Tuning an antibody against a Trm112 family protein

The target is a Trm112 family protein from Gammaproteobacteria, possibly just one domain of it.

Target sequence: MGLFDFLLSDDARKDAVAVEIDLEAGVLERCDVCRAVFDRGHDDRLPAADALAHELFDRNDPRVALFRGDRDELLRRLRSAREPIPYNCICEDAG

Starting antibody Fv: VH: QVQLQQSGAELSKPGASVKMSCKASGYTFTGYKMHWIKQRPGQGLEWIGYILPGYGYTEYNQNFKDKATLTADKSSSTAYMELSSLTSEDSAVYYCARLGRPNTYWGQGTTLTVSS VL: DIQLTQSPSSLAVSAGDNVTMSCKSSQSLFHDSLKKNLLAWYQQKPGQSPKLLIYWASTRYSGVPDRFTGSGSGTDFTLTISRVQVEDLAIYYCHQSGNTRTFGGGTKLEIK

Backbone model:
């Protein structure tokens, strides 16, 4: 494991947790064909994502252990981890 | 039942602008690209661009960047296309469409006639 | 930009004939991660909006009869209509979505 993998791995792992929560809450979607994650602009689901994040911290879920109790960092990443995510999967460009 | 209902025929003069509409129903308007396609009488299809209504993001065919402006009103689930500086070359049927899989939907078309 | 060239520009056949038309792309339409060609075929009957027939080069859209067959890959694609029927009178367009969106010039099918 290279040094850069170690350093990037923490940021990437934190973003992966945020994306997982956004998927569970319905902020993000996953294509049932190509499995790509995409963002349809469900900002109205962000309160549900925030609530799920707080619940995970409250029960000491292993998925949020990397944040060391920093709820504000996770809530920020629920928004910022969306930035590189495309607006649709390539399957929607098929026709 | 998904429907794309386009506004009625337009008669315009050279140099003017026109704004036509496409009202969507039966699906989440903000979550899908709305494409616009031009078809001149007796000729083929030409892609103009799309808007992603939830974000207001647009992408245009290079040939239409100075001709067309795509907008959307989320509250009415309506997409709009404005064509500026009209010439006789803009006389065409214009379609709105939700393209791709699993389902594709086309509006009925809006006929624009530009005459002096 | 990706250009699509269709041939022939028109043809006239008798009902019951088999027909084949071509679409050639200036660049490969193969999408590596999907393992699909981003090439579609549309049918436009007189006075109607275009209708999708085939996507991913060879996958029939819902409700399309199996006498419509798409084939090819990369840059060379073919639409075949077996046992042509009178209602198949239309212009057929190929369409790519790999980089922006481009339509071919169309092939007009007439029934004698």
């Amino acid at each position: 494991m290279g040094l850069f993998d170690f350093l990037l791995s923490d940021d990437a792992r934190k973003d992966a947790v945020a994306v997982e929560i956004d998927l569970e809450a319905g902020v993000l979607e996953r294509c049932d064909v190509c499995r790509a994650v995409f963002d349809r602009g469900h900002d109205d689901r962000l309160p549900a994502a925030d609530a799920l994040a707080h619940e995970l911290f409250d029960r000491n879920d292993p998925r949020v252990a990397l944040f060391r109790g920093d709820r504000d960092e996770l809530l920020r990443r629920l928004r910022s981890a969306r930035e590189p995510i495309p607006y649709n999967c390539i399957c929607e460009d098929a026709g | 039942q998904v429907q794309l209902q386009q506004s009625g025929a337009e008669l315009s003069k050279p140099g003017a602008s026109v704004k036509m509409s496409c009202k969507a129903s039966g699906y989440t308007f903000t979550g899908y690209k709305m494409h616009w396609i031009k078809q001149r009488p007796g000729q083929g299809l030409e892609w103009i661009g799309y808007i992603l209504p939830g974000y207001g993001y647009t992408e245009y065919n290079q040939n239409f960047k100075d001709k067309a402006t795509l907008t959307a009103d989320k509250s009415s689930s309506t997409a709009y296309m404005e064509l500026s500086s009209l010439t006789s070359e803009d006389s065409a049927v214009y379609y709105c469409a939700r393209l791709g899989r699993p389902n594709t939907y086309w509006g009925q078309g809006t006929t624009l006639t530009v005459s002096s | 930009d990706i250009q699509l060239t269709q041939s022939p520009s028109s043809l006239a056949v008798s009902a019951g004939d088999n027909v084949t038309m071509s679409c050639k792309s200036s660049q490969s339409l193969f999408h590596d991660s999907l393992k699909k060609n981003l090439l579609a075929w549309y049918q436009q009957k007189p006075g109607q909006s275009p209708k999708l027939l085939i996507y991913w080069a060879s996958t029939r859209y819902s409700g399309v009869p199996d006498r419509f067959t798409g084939s090819g890959s990369g840059t060379d694609f073919t639409l075949t209509i077996s046992r042509v029927q009178v209602e198949d009178l239309a212009i057929y367009y190929c369409h790519q979505s790999g980089n922006t969106r481009t339509f071919g010039g169309g092939t007009k099918l007439e029934i004698k």

The site combines the target's C-terminal stretch, Y87 to G95, with a patch spanning C31 to H42. Antibody residues carry H: or L: for heavy or light chain, target residues have no prefix, and numbering is sequential along each chain. All structures and binding effects here are a prediction model's presumably sensible guesses, and none is measured. Each mutant builds on the current lead, initially the starting antibody.

What happens with H:Y57->G and H:L99->S? Result: predicted affinity decreases. H:Y57 in CDR-H2 has no stable contact, and H:L99 in CDR-H3 only grazes E92 and G95. The mutant cannot be placed reliably, so contacts leave the loss unexplained.

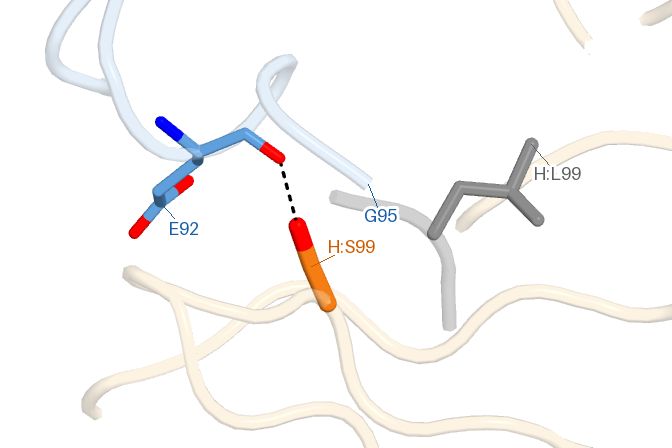
H:L99->S near E92 and G95, with the old side chain gray, the new one orange and target residues blue. Each close-up shows one of several predicted models, with close polar atoms joined by dashes; the text goes by what most predictions agree on, which may be fewer bonds.

How about H:L52->K with H:R101->K? Result: predicted affinity goes down. The leucine rests against Y87, the arginine against C91 and A94. The new pose is uncertain, but lysine may replace either packing surface poorly.

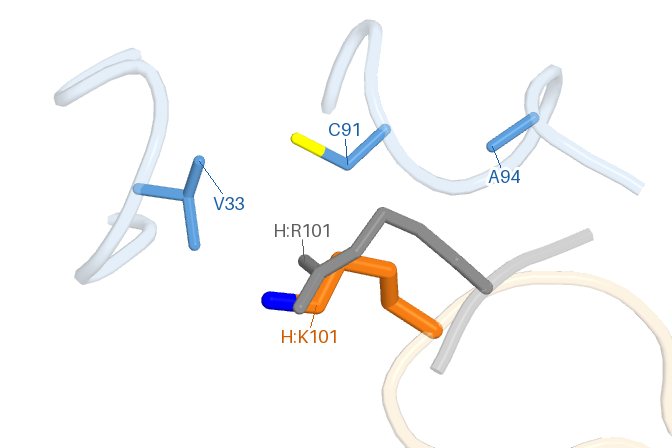
H:R101->K near V33, C91 and A94.

What do H:G100->Q, L:A40->S, L:Y55->F and L:R101->H do together? Result: they lower predicted affinity. All sit around the target's tip, where H:G100 skims the surface, L:A40 meets G95, L:Y55 meets A94, and L:R101 forms a salt bridge with D93. Histidine would probably weaken that bridge, though no dependable pose emerges.

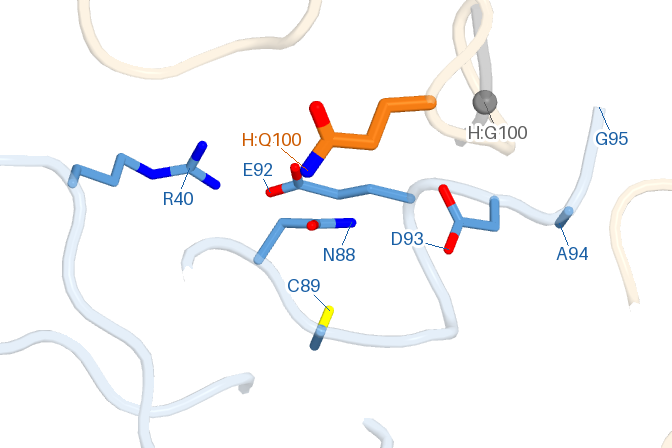
H:G100->Q, overlaid on the lead's pose, near R40 and E92 to G95.

And H:Y57->L with L:R101->K? Result: a decrease in predicted affinity, with an unresolved pose. H:Y57 has no contact to lose, whereas L:R101 in CDR-L3 holds both D93 and the G95 backbone. Lysine keeps the charge but lacks arginine's broad hydrogen-bonding head.

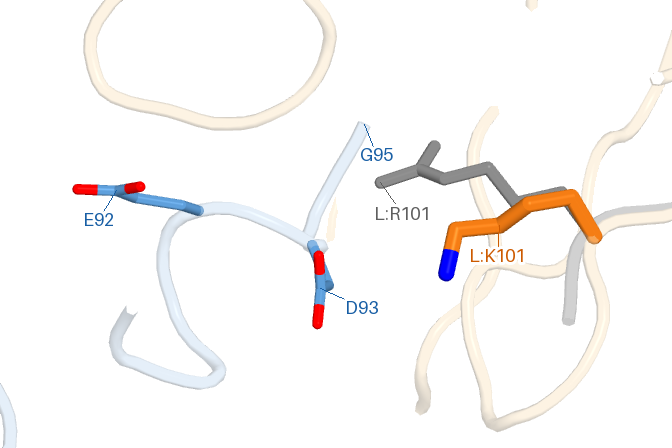
L:R101->K, overlaid on the lead's pose, near E92, D93 and G95.

What if L:R101->K is paired with H:L99->V? Result: predicted affinity drops, and the docking is unclear. H:L99 hardly reaches the target, so suspicion falls on the lysine shared with the previous mutant, though it is never tested alone.

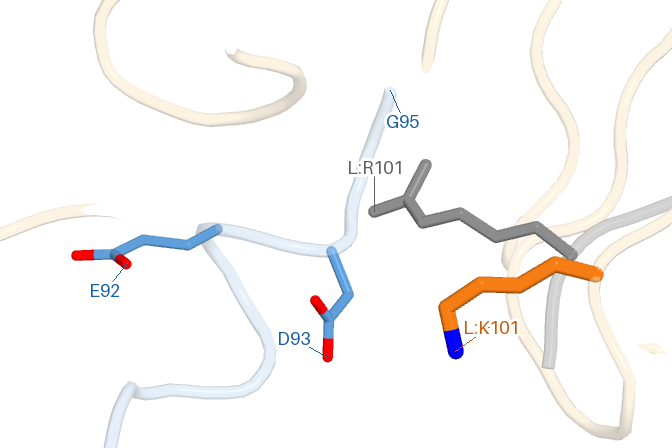
L:R101->K, superposed on the lead's pose, beside E92, D93 and G95.

What comes of H:Y32->H, H:L52->Y, H:L99->R and L:L34->V? Result: predicted affinity decreases. The swaps alter packing on R40 (H:Y32), Y87 (H:L52) and I90 (L:L34), and put a charge near E92. Without a trustworthy pose, their effects cannot be separated.

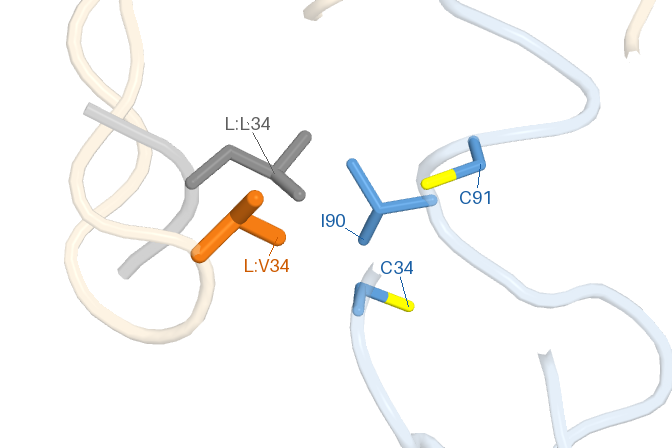
L:L34->V near C34, I90 and C91.

How do H:Y55->R and H:N103->L fare? Result: predicted affinity increases, and this becomes the current lead. In CDR-H2, the tyrosine hydrogen-bonds to D39 and the G41 backbone. Arginine instead forms a salt bridge with D39 while still lying against Y87, although L:S97 loses its packing on D93. Position H:103 makes no lasting contact either way, so the charge pairing is the likelier cause.

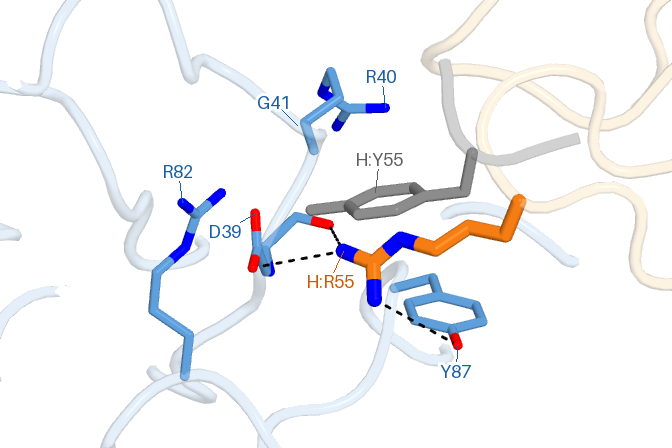
H:Y55->R among D39, G41, R82 and Y87.

What about H:G100->E, H:T104->S, L:D32->E and L:L34->I? Result: predicted affinity falls, with no clear pose. H:T104 and L:D32 make no stable contacts, while L:L34 covers I90 and C91. Glutamate at H:100 would add bulk and negative charge near E92, a plausible problem.

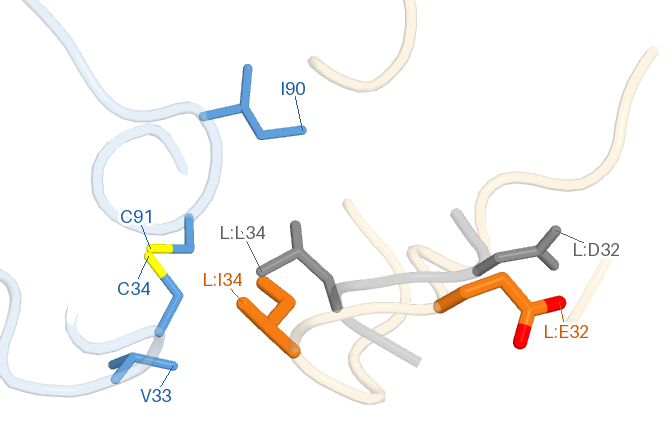
L:L34->I and L:D32->E near V33, C34, I90 and C91.

Where do H:R55->M, H:G100->Y, H:R101->K and L:L34->I take us? Result: predicted affinity decreases sharply. Methionine cannot keep the D39 salt bridge, tyrosine may crowd the target's tip, and the other swaps alter residues touching C91. The pose is too uncertain to apportion blame.

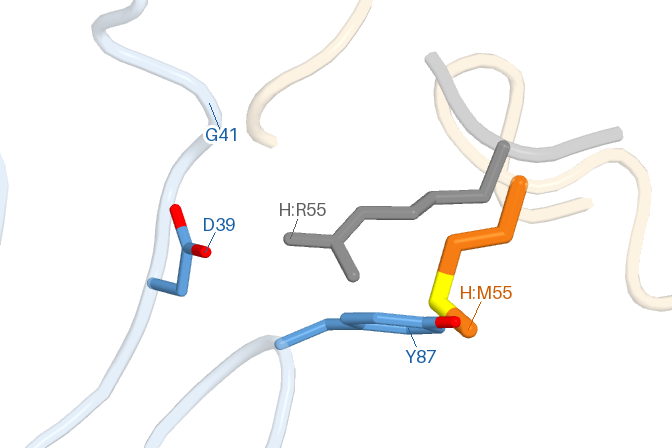
H:R55->M, overlaid on the lead's pose, near D39, G41 and Y87.

What follows from H:G100->A and H:P102->R in CDR-H3? Result: predicted affinity declines. Alanine now packs against E92, as do H:Y32 and H:R101. The arginine, replacing a proline with no stable contact, pairs with D32 but sits near the positive R40. Repulsion or a reshaped loop may outweigh the added contacts.

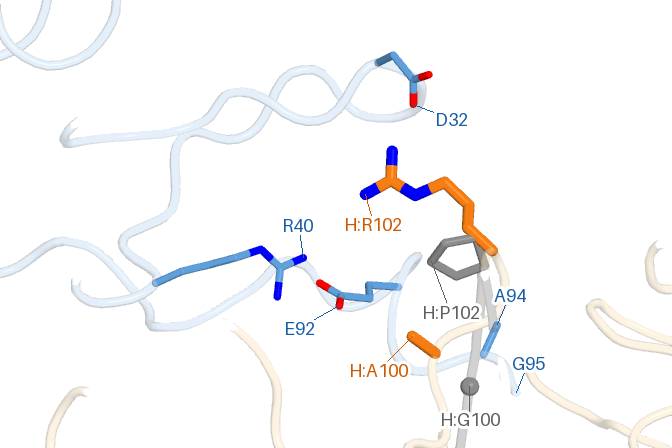
H:G100->A and H:P102->R with D32, R40, E92, A94 and G95.

What is the effect of H:T28->N and L:L38->F? Result: predicted affinity rises, making this the current lead. The CDR-L1 leucine, which touches I90 in the starting design, has no stable contact by this stage. The larger phenylalanine reaches I90, D93 and A94, probably filling spare room, although L:Y42 loses its hydrogen bond to G95. H:N28 merely brushes R40 and H42, so the ring seems the main contributor.

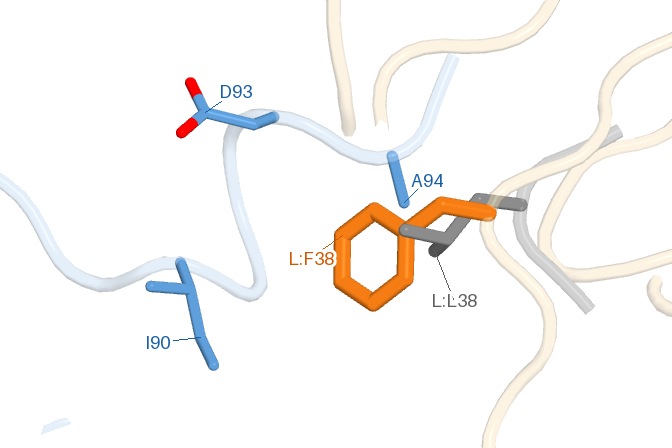
L:L38->F with I90, D93 and A94.

How does CDR-L3 respond to L:S97->L and L:R101->F? Result: a large decrease in predicted affinity, and no settled pose. Both original residues hydrogen-bond to the D93 backbone, and the arginine also to that of G95. Hydrophobic side chains cannot supply such bonds.

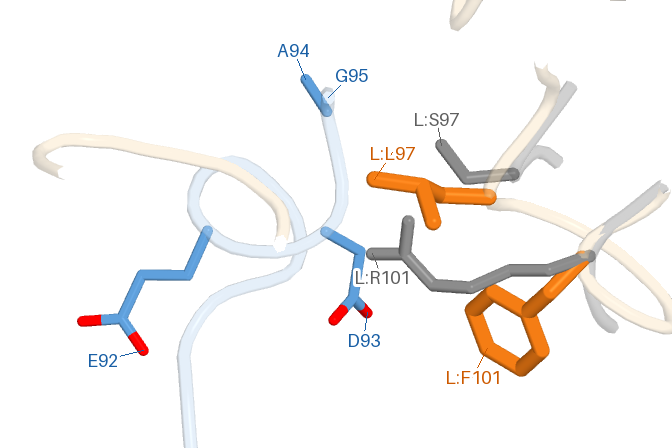
L:S97->L and L:R101->F, overlaid on the lead's pose, near E92 to G95.

What about H:K33->V, H:L52->D, H:G100->D and L:S97->A? Result: predicted affinity drops steeply. In the lead, H:K33 and L:S97 hold D93, H:L52 packs against Y87, and H:G100 bonds backbone to backbone with G95. The mutant's placement is doubtful, but losing a lysine and a hydroxyl while adding acids likely suits this acidic site badly.

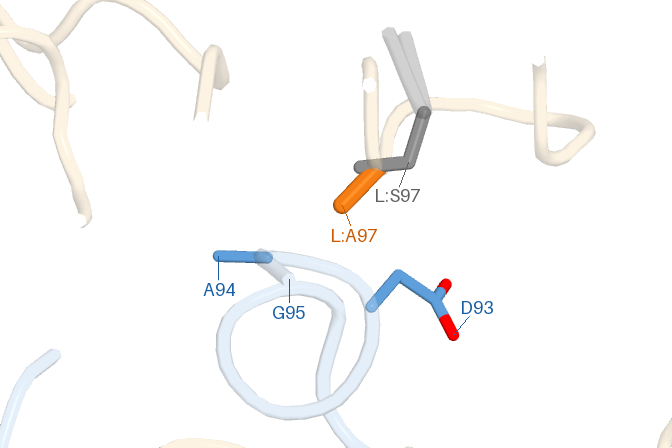
L:S97->A, overlaid on the lead's pose, near D93, A94 and G95.

What happens with H:Y32->D, H:G100->R, H:R101->P and L:Y55->F? Result: predicted affinity is much lower, and the pose is unreliable. The tyrosines lie against R40 and A94 respectively, while the backbone of H:G100 and H:R101 bonds to that of E92, A94 and G95. Proline has no backbone NH and may disrupt this pairing.

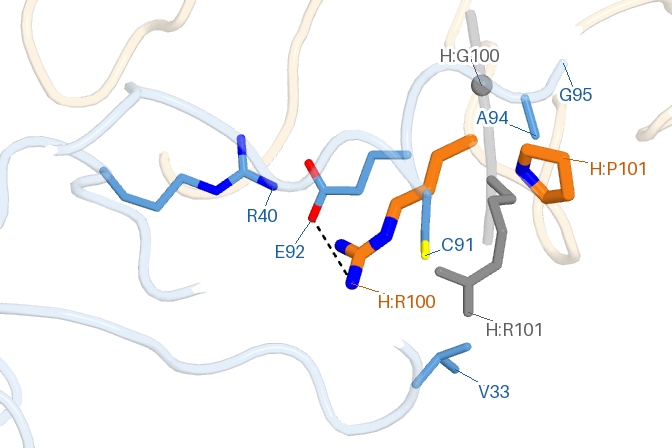
H:R101->P and H:G100->R near R40, C91, E92, A94 and G95.

How do H:Y57->L, H:L99->V, L:L34->I and L:N99->T combine? Result: predicted affinity increases, and all are carried into the current lead. H:L57 packs against Y87, which the tyrosine did not, and H:R55 is no longer close to the like-charged R82. L:I34 keeps I90 but releases C91, H:V99 still only grazes the target, and L:T99 makes no stable contact. Better packing around Y87 may explain the gain. The first three swaps also appear in losing mutants, so partners and background evidently matter.

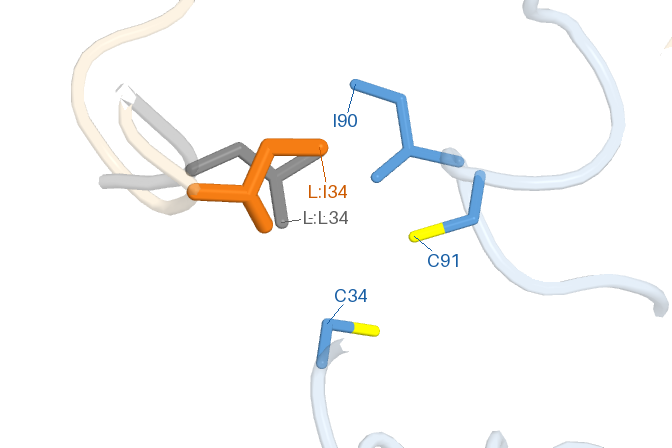
L:L34->I near C34, I90 and C91.

What do H:G31->A, H:Y32->I, H:L57->I and L:S97->T bring? Result: a large fall in predicted affinity. H:A31 touches R40 but lacks glycine's backbone hydrogen bond to it, and H:I32 largely loses tyrosine's packing there. H:I57 still meets Y87. L:T97 keeps its D93 bond and adds contact with A94 and G95, while L:Y42 leaves G95 and H:R55 loses a bond to the D39 backbone. The looser hold on R40 is one plausible cause.

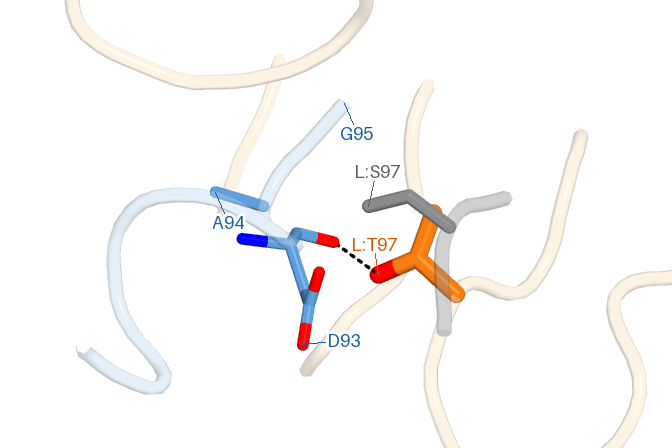
L:S97->T with D93, A94 and G95.

And H:G100->A with L:I34->L? Result: predicted affinity decreases greatly. Leucine regains C91 alongside I90, while alanine brushes E92 and loses glycine's faint contact with A94 and G95. These shifts hardly explain the drop. Since earlier leads carry the leucine, the alanine is more suspect, perhaps because the loop needs glycine's flexibility.

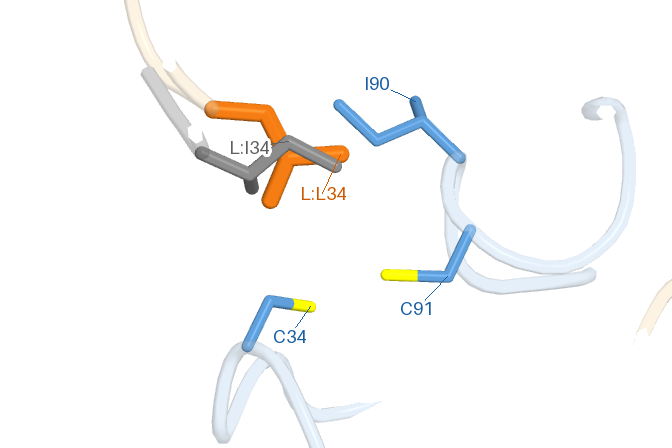
L:I34->L near C34, I90 and C91.

The best design carries H:T28->N, H:Y55->R, H:Y57->L, H:L99->V, H:N103->L, L:L34->I, L:L38->F and L:N99->T. Its predicted affinity is far above the starting antibody's, and its interface is modelled with confidence.

Final sequence: VH: QVQLQQSGAELSKPGASVKMSCKASGYNFTGYKMHWIKQRPGQGLEWIGYILPGRGLTEYNQNFKDKATLTADKSSSTAYMELSSLTSEDSAVYYCARVGRPLTYWGQGTTLTVSS VL: DIQLTQSPSSLAVSAGDNVTMSCKSSQSLFHDSIKKNFLAWYQQKPGQSPKLLIYWASTRYSGVPDRFTGSGSGTDFTLTISRVQVEDLAIYYCHQSGTTRTFGGGTKLEIK

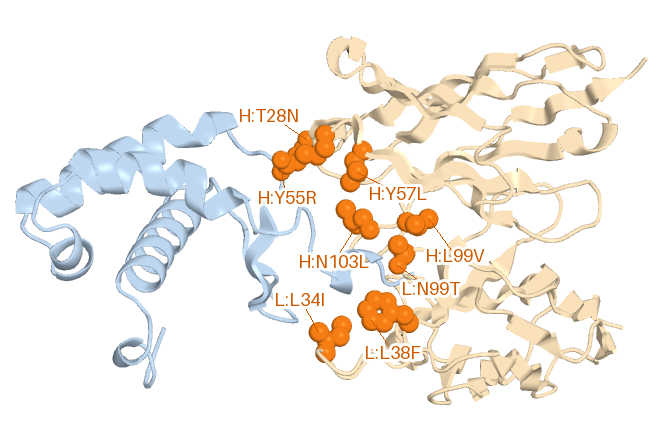
The final complex, with the target pale blue, the antibody pale orange and changed side chains as orange spheres.

So what does this target want? The predictions favor positive side chains facing its acids: H:K33 at D93, H:R55 at D39 and H:R101 at D32. They favor hydrogen-bond donors, L:S97 and L:R101, along the backbone of D93 and G95, with H:G31 and H:Y32 holding R40. For packing, they favor leucines at H:52 and H:57 against Y87, an aliphatic residue at L:34 against I90, and aromatics at L:38, L:55 and L:56 around A94.

They disfavor added acids near the target's tip, a positive charge beside R40, lysine for either chain's R101, and any replacement tried for H:G100. Because every mutant combines swaps, these preferences remain inferences.